# An antibody Fv against NifX

The target is NifX, a nitrogen fixation protein from a Nitrospinota bacterium.

Target sequence: MRVAFATKDGVSVNDHFGWARDFLLYDVSADGTSKAGKITFDGGELDERGNDDKLSGKIDALAGCHIVYSEAIGGSAAARLTNRKILPMVARDERSITGILDMVKTALSGPTPPWLRKITQTSDPSRFDRFDEEDGD

Starting Fv: VH: EVQLQQSGPELEKPGASVKISCKASGYIFIFIDMNWVKQSNGKSLEWIGNIYPEDGETSYNQKFKGRATLTVDKSSSTAYMQLKSLTSEDSAVYYCARTSPLGFELGYWGQGTTLTVSS VL: DIQMTQSPASLSASVGETVTITCRASKNIKKYLAWYQQKQGKSPQLLVYNANKLAEGVPSRFSGSGSGTQFSLKINSLQPEDFGSYYCQHLDSDQITFGGGTKLEIK

Modelled complex:
């Protein structure tokens, strides 16, 4: 699975989703983690209440990620990530990228929660299409 | 802030059905499993089942399979648990509880709904 | 299926004492165990997850330990608000299993 991290320093989740310029991407499995890349945005005046054009571009670029970690996220951005089957997470007790990656690896190494199993199953595009097209179902 | 608000107390007769609601707020309802738990007075907690709201897929404790039905309404972020063919043994407090995103621990619980099945 | 055996079923202790509650799994569950506290008339609250990680806001006088089949919850220097019931919990293949509970009463 692929996890993105909003980060200012490359080691901690310390940026707000809407204002973040840098996202580090990692691939995680039960066997380990590996860097998958970095996405950089011009961190202009993103406004989670109404400036949809810049927020849409950010969300589109994060397509293919299963989870996005940030220090904070507004309700509009969170809802839009959810509509794309991307789980927005807020870093709370564990804020280090390596610590969070260990938590995700641990979750994948044992009994897997139903939602996490379904995210990894969504490598089937036809299943995703059926869900993405059904409002309110 | 995550909140789970359950419907009020229920009084039913043996053989009836009951439907308990759980309205969720403060998180993304469709991506996190909702669980239902029974607690009888002076007894251990019993898991009834769960539902993944995005696709409605359910899992049930065998004890409740065929009697309990879990559903969701995505537009209102509300989960429901229906229990049929009530007996006095169904008199209990029923909780909804949200699974943590990366684990199976139940991090957030509703306030509970008391069901009384009169003899 | 995994059975969770919790002991003792009840325990009396005084404020300031240290107590330990145990939970045994019928199979190796690695570290995938949680602990809950339930005060009289309230919903259960998560205390510990993954055997030894404290949930947000839980005082450091609580600690979890163990792996495999045997797990413990330790409460150092009991406070008046610590009295109530305690439950362990594990998940097995989309099934949630609770221990029988331990009632912790003031002596």
């Amino acid at each position: 699975m692929r996890v993105a991290f909003a980060t200012k320093d490359g080691v901690s989740v310390n940026d707000h989703f809407g204002w973040a310029r840098d996202f580090l991407l990692y691939d995680v499995s039960a066997d380990g983690t590996s860097k998958a890349g970095k996405i950089t945005f011009d961190g202009g005046e993103l406004d989670e209440r109404g400036n949809d054009d810049k927020l849409s571009g950010k969300i589109d670029a994060l397509a293919g990620c299963h989870i996005v970690y940030s220090e904070a996220i507004g309700g509009s951005a969170a809802a839009r990530l959810t509509n794309r089957k991307i789980l927005p997470m807020v870093a709370r007790d564990e804020r280090s990228i390596t610590g969070i990656l260990d938590m995700v690896k641990t979750a994948l190494s044992g009994p897997t929660p139903p939602w996490l199993r379904k995210i990894t199953q969504t490598s089937d595009p036809s299943r995703f299409d059926r869900f993405d097209e059904e409002d309110g179902d | 802030e995550v909140q789970l608000q359950q419907s009020g107390p229920e009084l039913e007769k043996p053989g009836a059905s009951v439907k308990i609601s759980c309205k969720a707020s403060g998180y993304i309802f469709i991506f996190i499993d909702m669980n239902w738990v029974k607690q009888s007075n002076g007894k251990s907690l019993e898991w009834i089942g769960n539902i993944y709201p995005e696709d409605g897929e359910t899992s049930y404790n065998q004890k409740f399979k065929g009697r309990a039905t879990l559903t969701v309404d995505k537009s209102s972020s509300t989960a429901y648990m229906q229990l049929k063919s009530l007996t006095s043994e169904d008199s209990a407090v029923y909780y909804c509880a949200r699974t943590s995103p990366l684990g199976f621990e139940l991090g957030y619980w509703g306030q509970g709904t008391t069901l009384t099945v009169s003899s | 299926d995994i059975q969770m055996t919790q002991s003792p079923a009840s325990l009396s202790a005084s404020v300031g004492e240290t107590v330990t509650i145990t939970c045994r799994a019928s199979k190796n569950i690695k570290k995938y165990l949680a602990w809950y506290q339930q005060k009289q008339g309230k919903s259960p609250q998560l205390l510990v997850y993954n055997a030894n990680k404290l949930a947000e806001g839980v005082p450091s006088r609580f600690s979890g330990s163990g792996s495999g089949t045997q797990f413990s919850l330790k409460i150092n220097s009991l406070q008046p608000e610590d009295f109530g019931s305690y439950y362990c919990q594990h998940l097995d293949s989309d099934q949630i299993t609770f221990g029988g509970g331990t009632k912790l009463e003031i002596k």

The site combines a nonpolar strand (L87, M89), neighbouring T82 and K85, and a proline-rich loop running into W115 and K118. Binder residues are marked HC (heavy chain) or LC (light chain) and numbered sequentially along each chain; unmarked residues are the target's. All structures and binding effects here are model predictions, not experimental findings. Each candidate is compared with the parent, the best design so far.

## The nonpolar patch and its charged rim

The first candidate is HC D55→R + HC S100→K + HC L102→V. Originally, HC D55 forms a salt bridge with K118, HC S100 grazes W115, and HC L102 rests against M103, V104 and W115. Our model suggests that these replacements hinder recognition of the target. No reliable pose emerges, though arginine facing K118 plausibly turns attraction into repulsion.

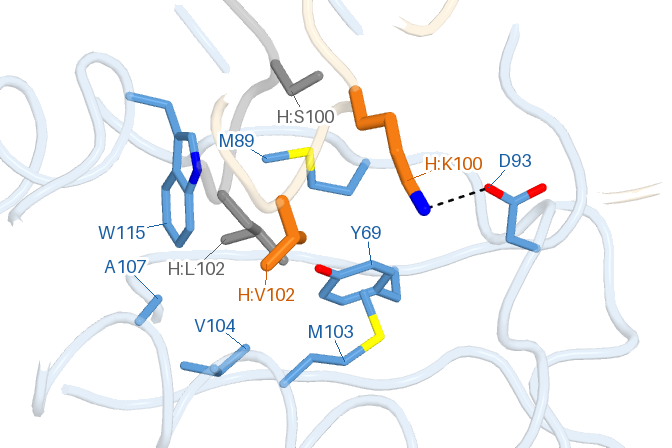
HC L102→V and HC S100→K near M103, V104 and W115, with old side chains gray, new ones orange and target residues blue. Dashes in these pictures mark polar contacts in a single prediction; some don't hold up in repeat predictions, and the text doesn't count them.

Next is HC I28→V + HC E54→I + HC G103→M. HC I28 touches A78, T82 and P88, HC E54 pairs with K85, and HC G103 brushes P113. Carrying these, the binder is predicted to be impaired relative to the parent. Its placement is uncertain, but isoleucine cannot supply the charge that complements K85.

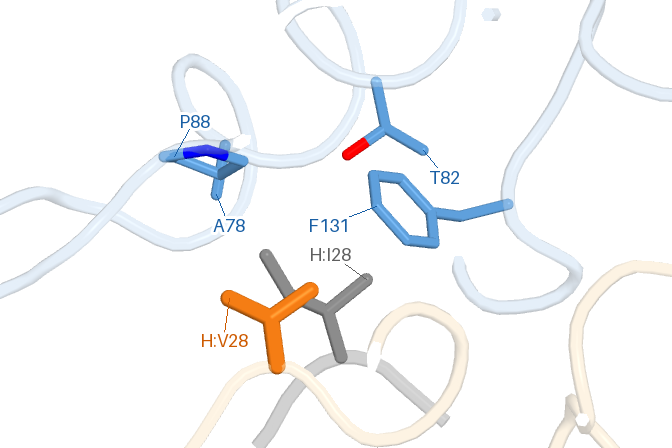
HC I28→V near A78, T82 and P88.

Let's talk about HC F31→Y + HC E57→R + HC S100→Y. HC F31 lies against T82, K85 and L87, HC E57 bridges to K118, and HC S100 skims W115. The combination hurts predicted binding and leaves no dependable pose. Another charge reversal beside K118 is one suspect.

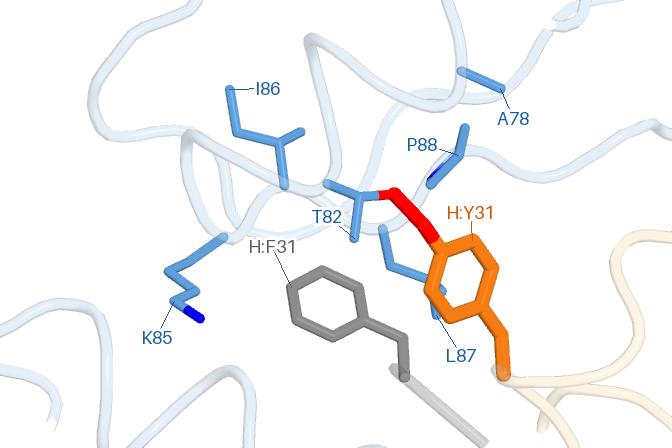
HC F31→Y near T82, K85 and L87.

HC Y52→R alone replaces a ring lying against W115 and K118. For this variant, binding probably deteriorates. The model cannot place it confidently; presumably arginine gives up aromatic packing while bringing positive charge toward the lysine.

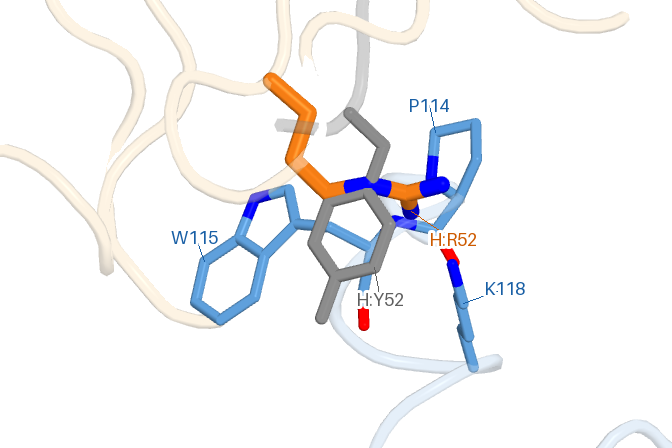
HC Y52→R near P114, W115 and K118.

In HC L102→V + LC L54→Y + LC D94→W, the old residues respectively touch the M103/V104/W115 patch, make no steady contact, and pair with R117. The predicted affinity trails the parent's. The pose is unresolved, so a shorter hydrophobe and a lost salt bridge are only possible causes.

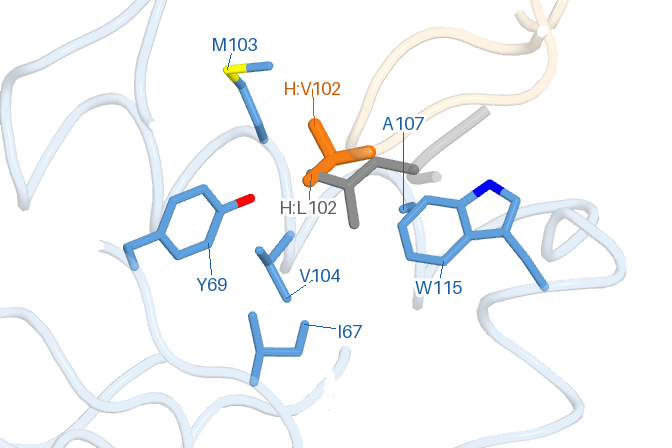
HC L102→V near M103, V104 and W115.

Now take HC D55→V + HC P101→W + LC E56→R. HC D55 pairs with K118, HC P101 touches M89 and makes a backbone hydrogen bond to W115, and LC E56 sits near the like-charged D93. This variant is a drop, predicted to bind worse. With no trustworthy pose, any relief of repulsion cannot be separated from the lost charge pair or added bulk.

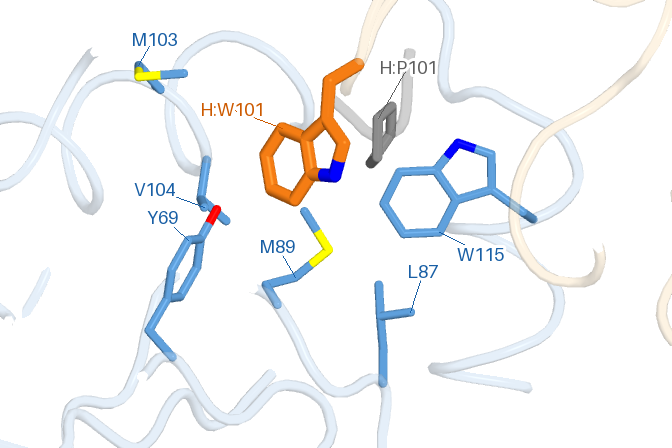
HC P101→W near L87, M89 and W115.

## Around P114 and W115

HC D33→Q changes an acid resting against P114. Our model suggests that it enhances recognition, making this the new parent. Glutamine keeps that contact while the pose shifts: HC Y52 reaches P114, and HC E57 pairs with R117 as LC D94 lets go of it. HC E57 also loses its packing against K118, and LC Y32 its hydrogen bond to G110. A neutral amide probably costs less than a carboxylate to bury against proline.

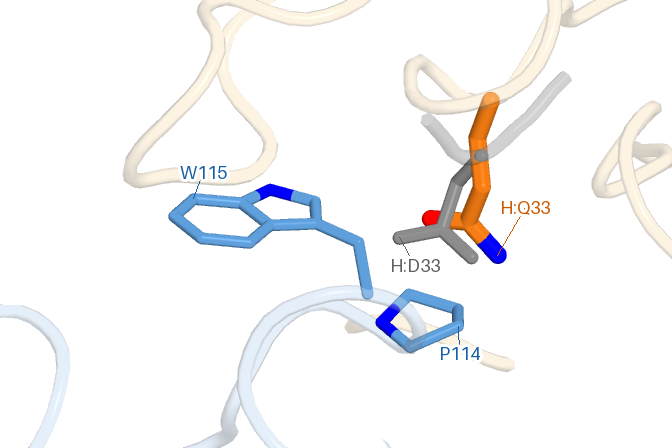
HC D33→Q near P114 and W115.

HC P101→N replaces the proline that contacts M89 and the W115 region. Carrying it, the binder is expected to be weaker than the parent. No convincing pose results; a small polar amide likely suits these nonpolar surroundings poorly.

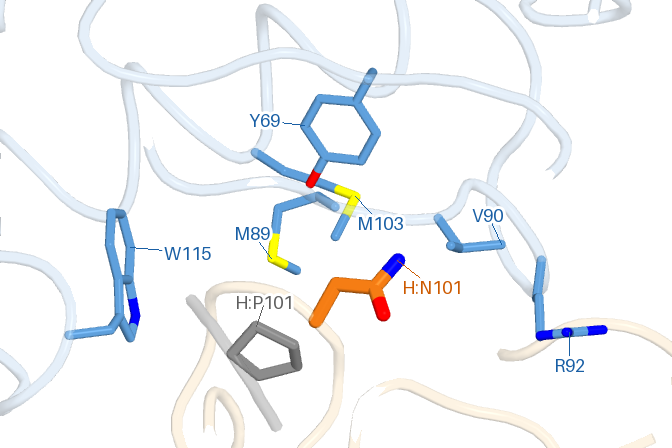
HC P101→N near M89 and W115.

Consider HC P53→A + HC P101→L + LC S93→N, where only HC P101 has steady target contacts, again at M89 and W115. The set greatly helps predicted binding and becomes the parent. In a shifted pose, HC L101 meets L87 and retains the backbone hydrogen bond to W115, while the other replacements stay out of contact. HC I30 gains packing with T82, and HC F31 with K85 and I86, although HC L102 leaves M103, V104 and W115. Leucine's reach and freer loop backbones may both contribute.

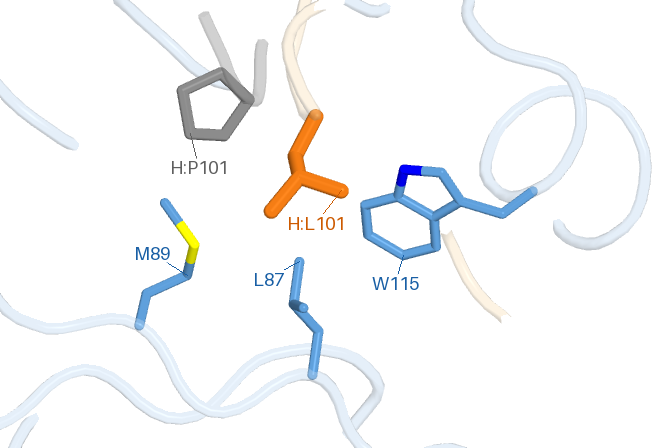
HC P101→L near L87, M89 and W115.

Then comes HC Y52→D + HC E54→G + HC G107→E. HC Y52 covers P114, W115 and K118, HC E54 pairs with K85 while lying near the acidic D137, and HC G107 has no steady contact. For this variant, binding probably deteriorates sharply. There is no reliable pose, but removing both a ring and a salt bridge is a plausible cause.

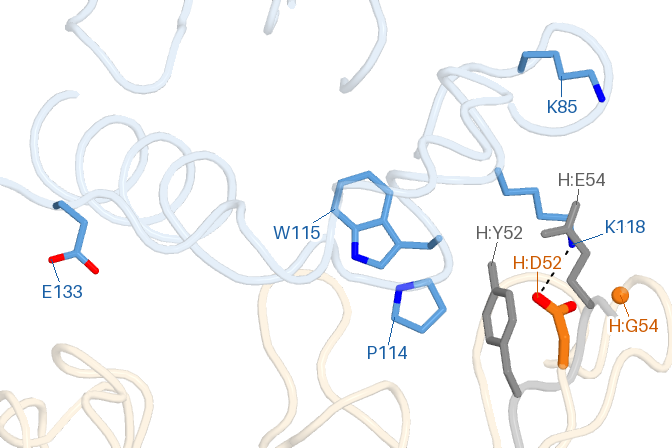
HC Y52→D and HC E54→G near K85, P114, W115 and K118.

## The flanks at T82 and P111

In HC I30→L + HC Y52→F + LC Y32→R, the old side chains touch T82, the P114/W115/K118 surface, and G110 and P111, respectively. The computed affinity falls far below the parent's. HC F52 preserves the ring's contacts, but HC L30 loses T82 and LC R32 keeps only P111. Despite new packing at T112, P114 and L116, the HC L101 hydrogen bond to W115 and an LC E56 salt bridge to R92 disappear. Loosened flanks may be responsible.

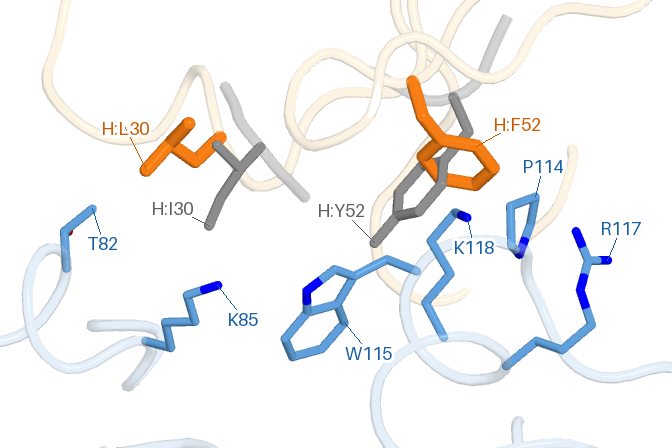
HC Y52→F and HC I30→L near T82, P114, W115 and K118.

LC K31→T shortens a side chain that only grazes T106. This one is a drop, with weaker predicted binding. Threonine makes no steady contact, HC L102 loses A107, and LC E56 loses its bridge to R92. The effect may be indirect, since so light a touch hardly explains it.

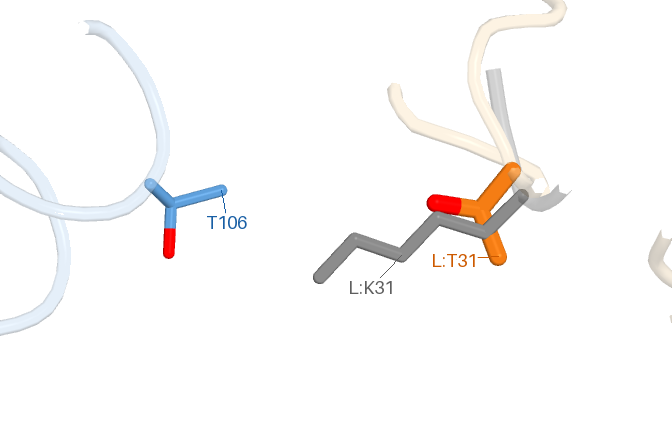
LC K31→T near T106.

## The L87 strand and neighbouring helix

Next is HC L101→Y + HC F104→P + LC I96→S. HC L101 touches L87 and hydrogen-bonds through the backbone to W115, HC F104 touches P111, and LC I96 has no steady contact. Our model suggests that the set enhances recognition, and it becomes the parent.

HC Y101 spans L87 and M89 with the hydrogen bond intact, HC P104 keeps P111, and LC S96 stays clear. HC Y27 reaches T82, HC F31 gains a backbone hydrogen bond to W115, and LC N93 bonds to the T112 backbone. HC E57 loses its K118 bridge and HC L102 its A107 contact. The broader ring and a stiffer loop could both help.

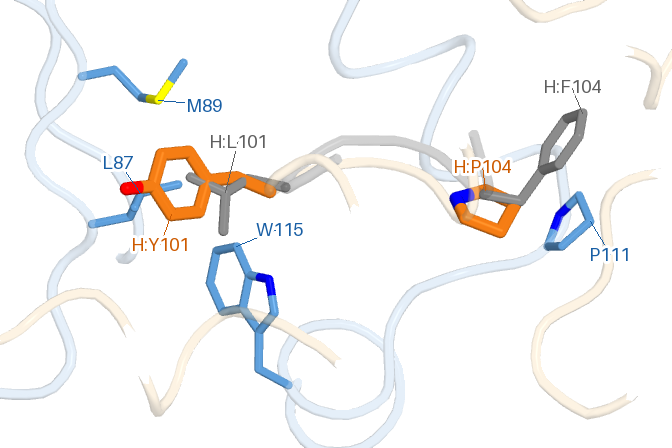
HC L101→Y and HC F104→P near L87, M89, P111 and W115.

HC I30→L alone swaps in an isomer where isoleucine touches T82 and K85. Carrying it, the binder is predicted to be severely impaired. Leucine keeps only T82. HC Y27 loses T82, HC F31 its hydrogen bond to W115, and LC Y32 its G110 contact, although HC E57 regains K118 and HC T99 reaches P114. Isoleucine's branch near the backbone probably helps seat this loop, which would also fit the earlier candidate containing this replacement.

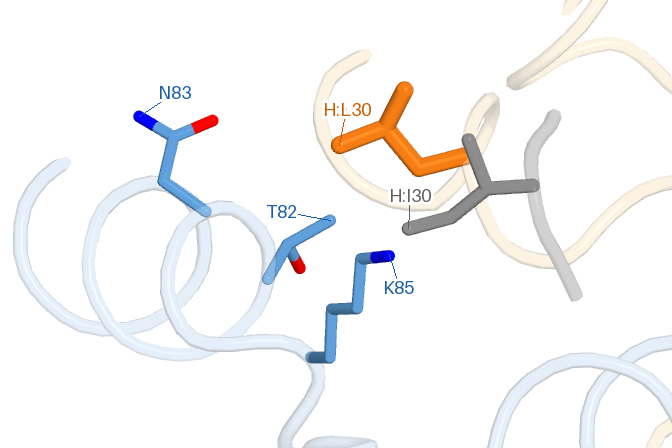
HC I30→L near T82, N83 and K85.

Now for HC T99→S + HC Y101→L + HC G107→D. Only HC Y101 has steady contacts, with L87, M89 and W115. The combination badly hurts predicted binding. Leucine maintains those contacts and adds packing against W115, while the other replacements remain out of contact. HC L102 gains M103 and A107 and HC E57 regains K118, but HC Y27 loses A78 and T82, and HC I30 loses T82. Losing hold of that helix may outweigh the gains.

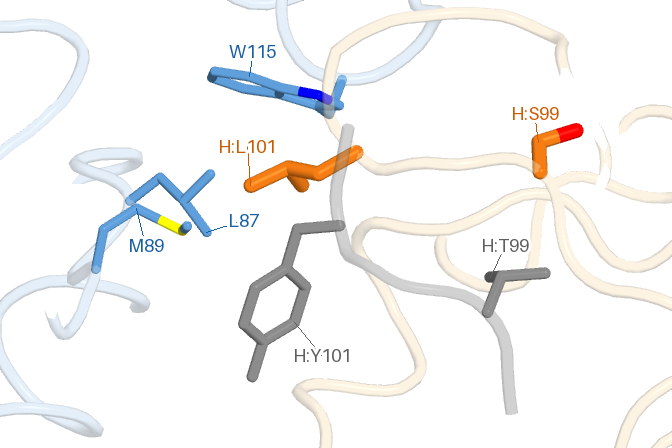
HC Y101→L and HC T99→S near L87, M89 and W115.

In HC I28→G + HC Y101→L + LC Q95→L, the tyrosine is again the only old residue in steady contact, at L87, M89 and W115. For this variant, binding probably deteriorates. Leucine keeps the same contacts and the other replacements make none, while HC Y27 trades T82 for packing and a backbone hydrogen bond at P88. Glycine may loosen that loop, but the cause is not isolated.

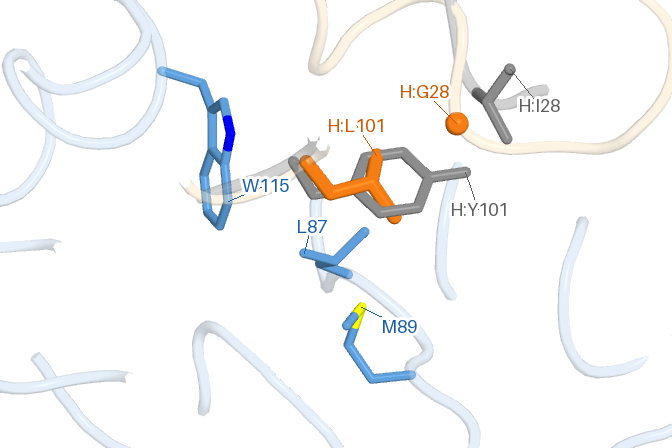
HC Y101→L and HC I28→G near L87, M89 and W115.

## What this surface wants

The best design carries HC D33→Q + HC P53→A + HC P101→Y + HC F104→P + LC S93→N + LC I96→S. It is predicted to bind far better than the start, with a confidently modelled interface.

Final Fv: VH: EVQLQQSGPELEKPGASVKISCKASGYIFIFIQMNWVKQSNGKSLEWIGNIYAEDGETSYNQKFKGRATLTVDKSSSTAYMQLKSLTSEDSAVYYCARTSYLGPELGYWGQGTTLTVSS VL: DIQMTQSPASLSASVGETVTITCRASKNIKKYLAWYQQKQGKSPQLLVYNANKLAEGVPSRFSGSGSGTQFSLKINSLQPEDFGSYYCQHLDNDQSTFGGGTKLEIK

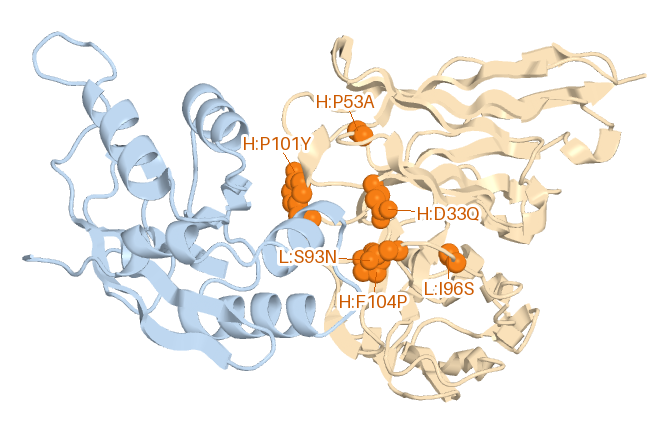
The final complex, with the target pale blue, the binder pale orange and side chains that differ from the start as orange spheres.

The predictions favor a nonpolar or aromatic centre: HC Y101 over L87 and M89, HC F31 between T82 and W115, and a ring at HC 52 against P114 and W115, with backbone hydrogen bonds to W115 from HC 31 and HC 101. Tyrosine's advantage over leucine at HC 101 is tentative, because other replacements always accompany that swap. Single replacements support neutral glutamine at HC 33, isoleucine at HC 30 and lysine at LC 31.

Around the rim, the favored design keeps HC Y27 against A78 and T82, HC P104 and LC Y32 against P111, and LC N93 bonded to the T112 backbone. Acids at HC 54, HC 55 and LC 56 meet K85, K118 and R92. The predictions argue against positive charge facing K118, asparagine at HC 101, and changes that pull the first heavy-chain loop away from T82, even one as conservative as isoleucine to leucine.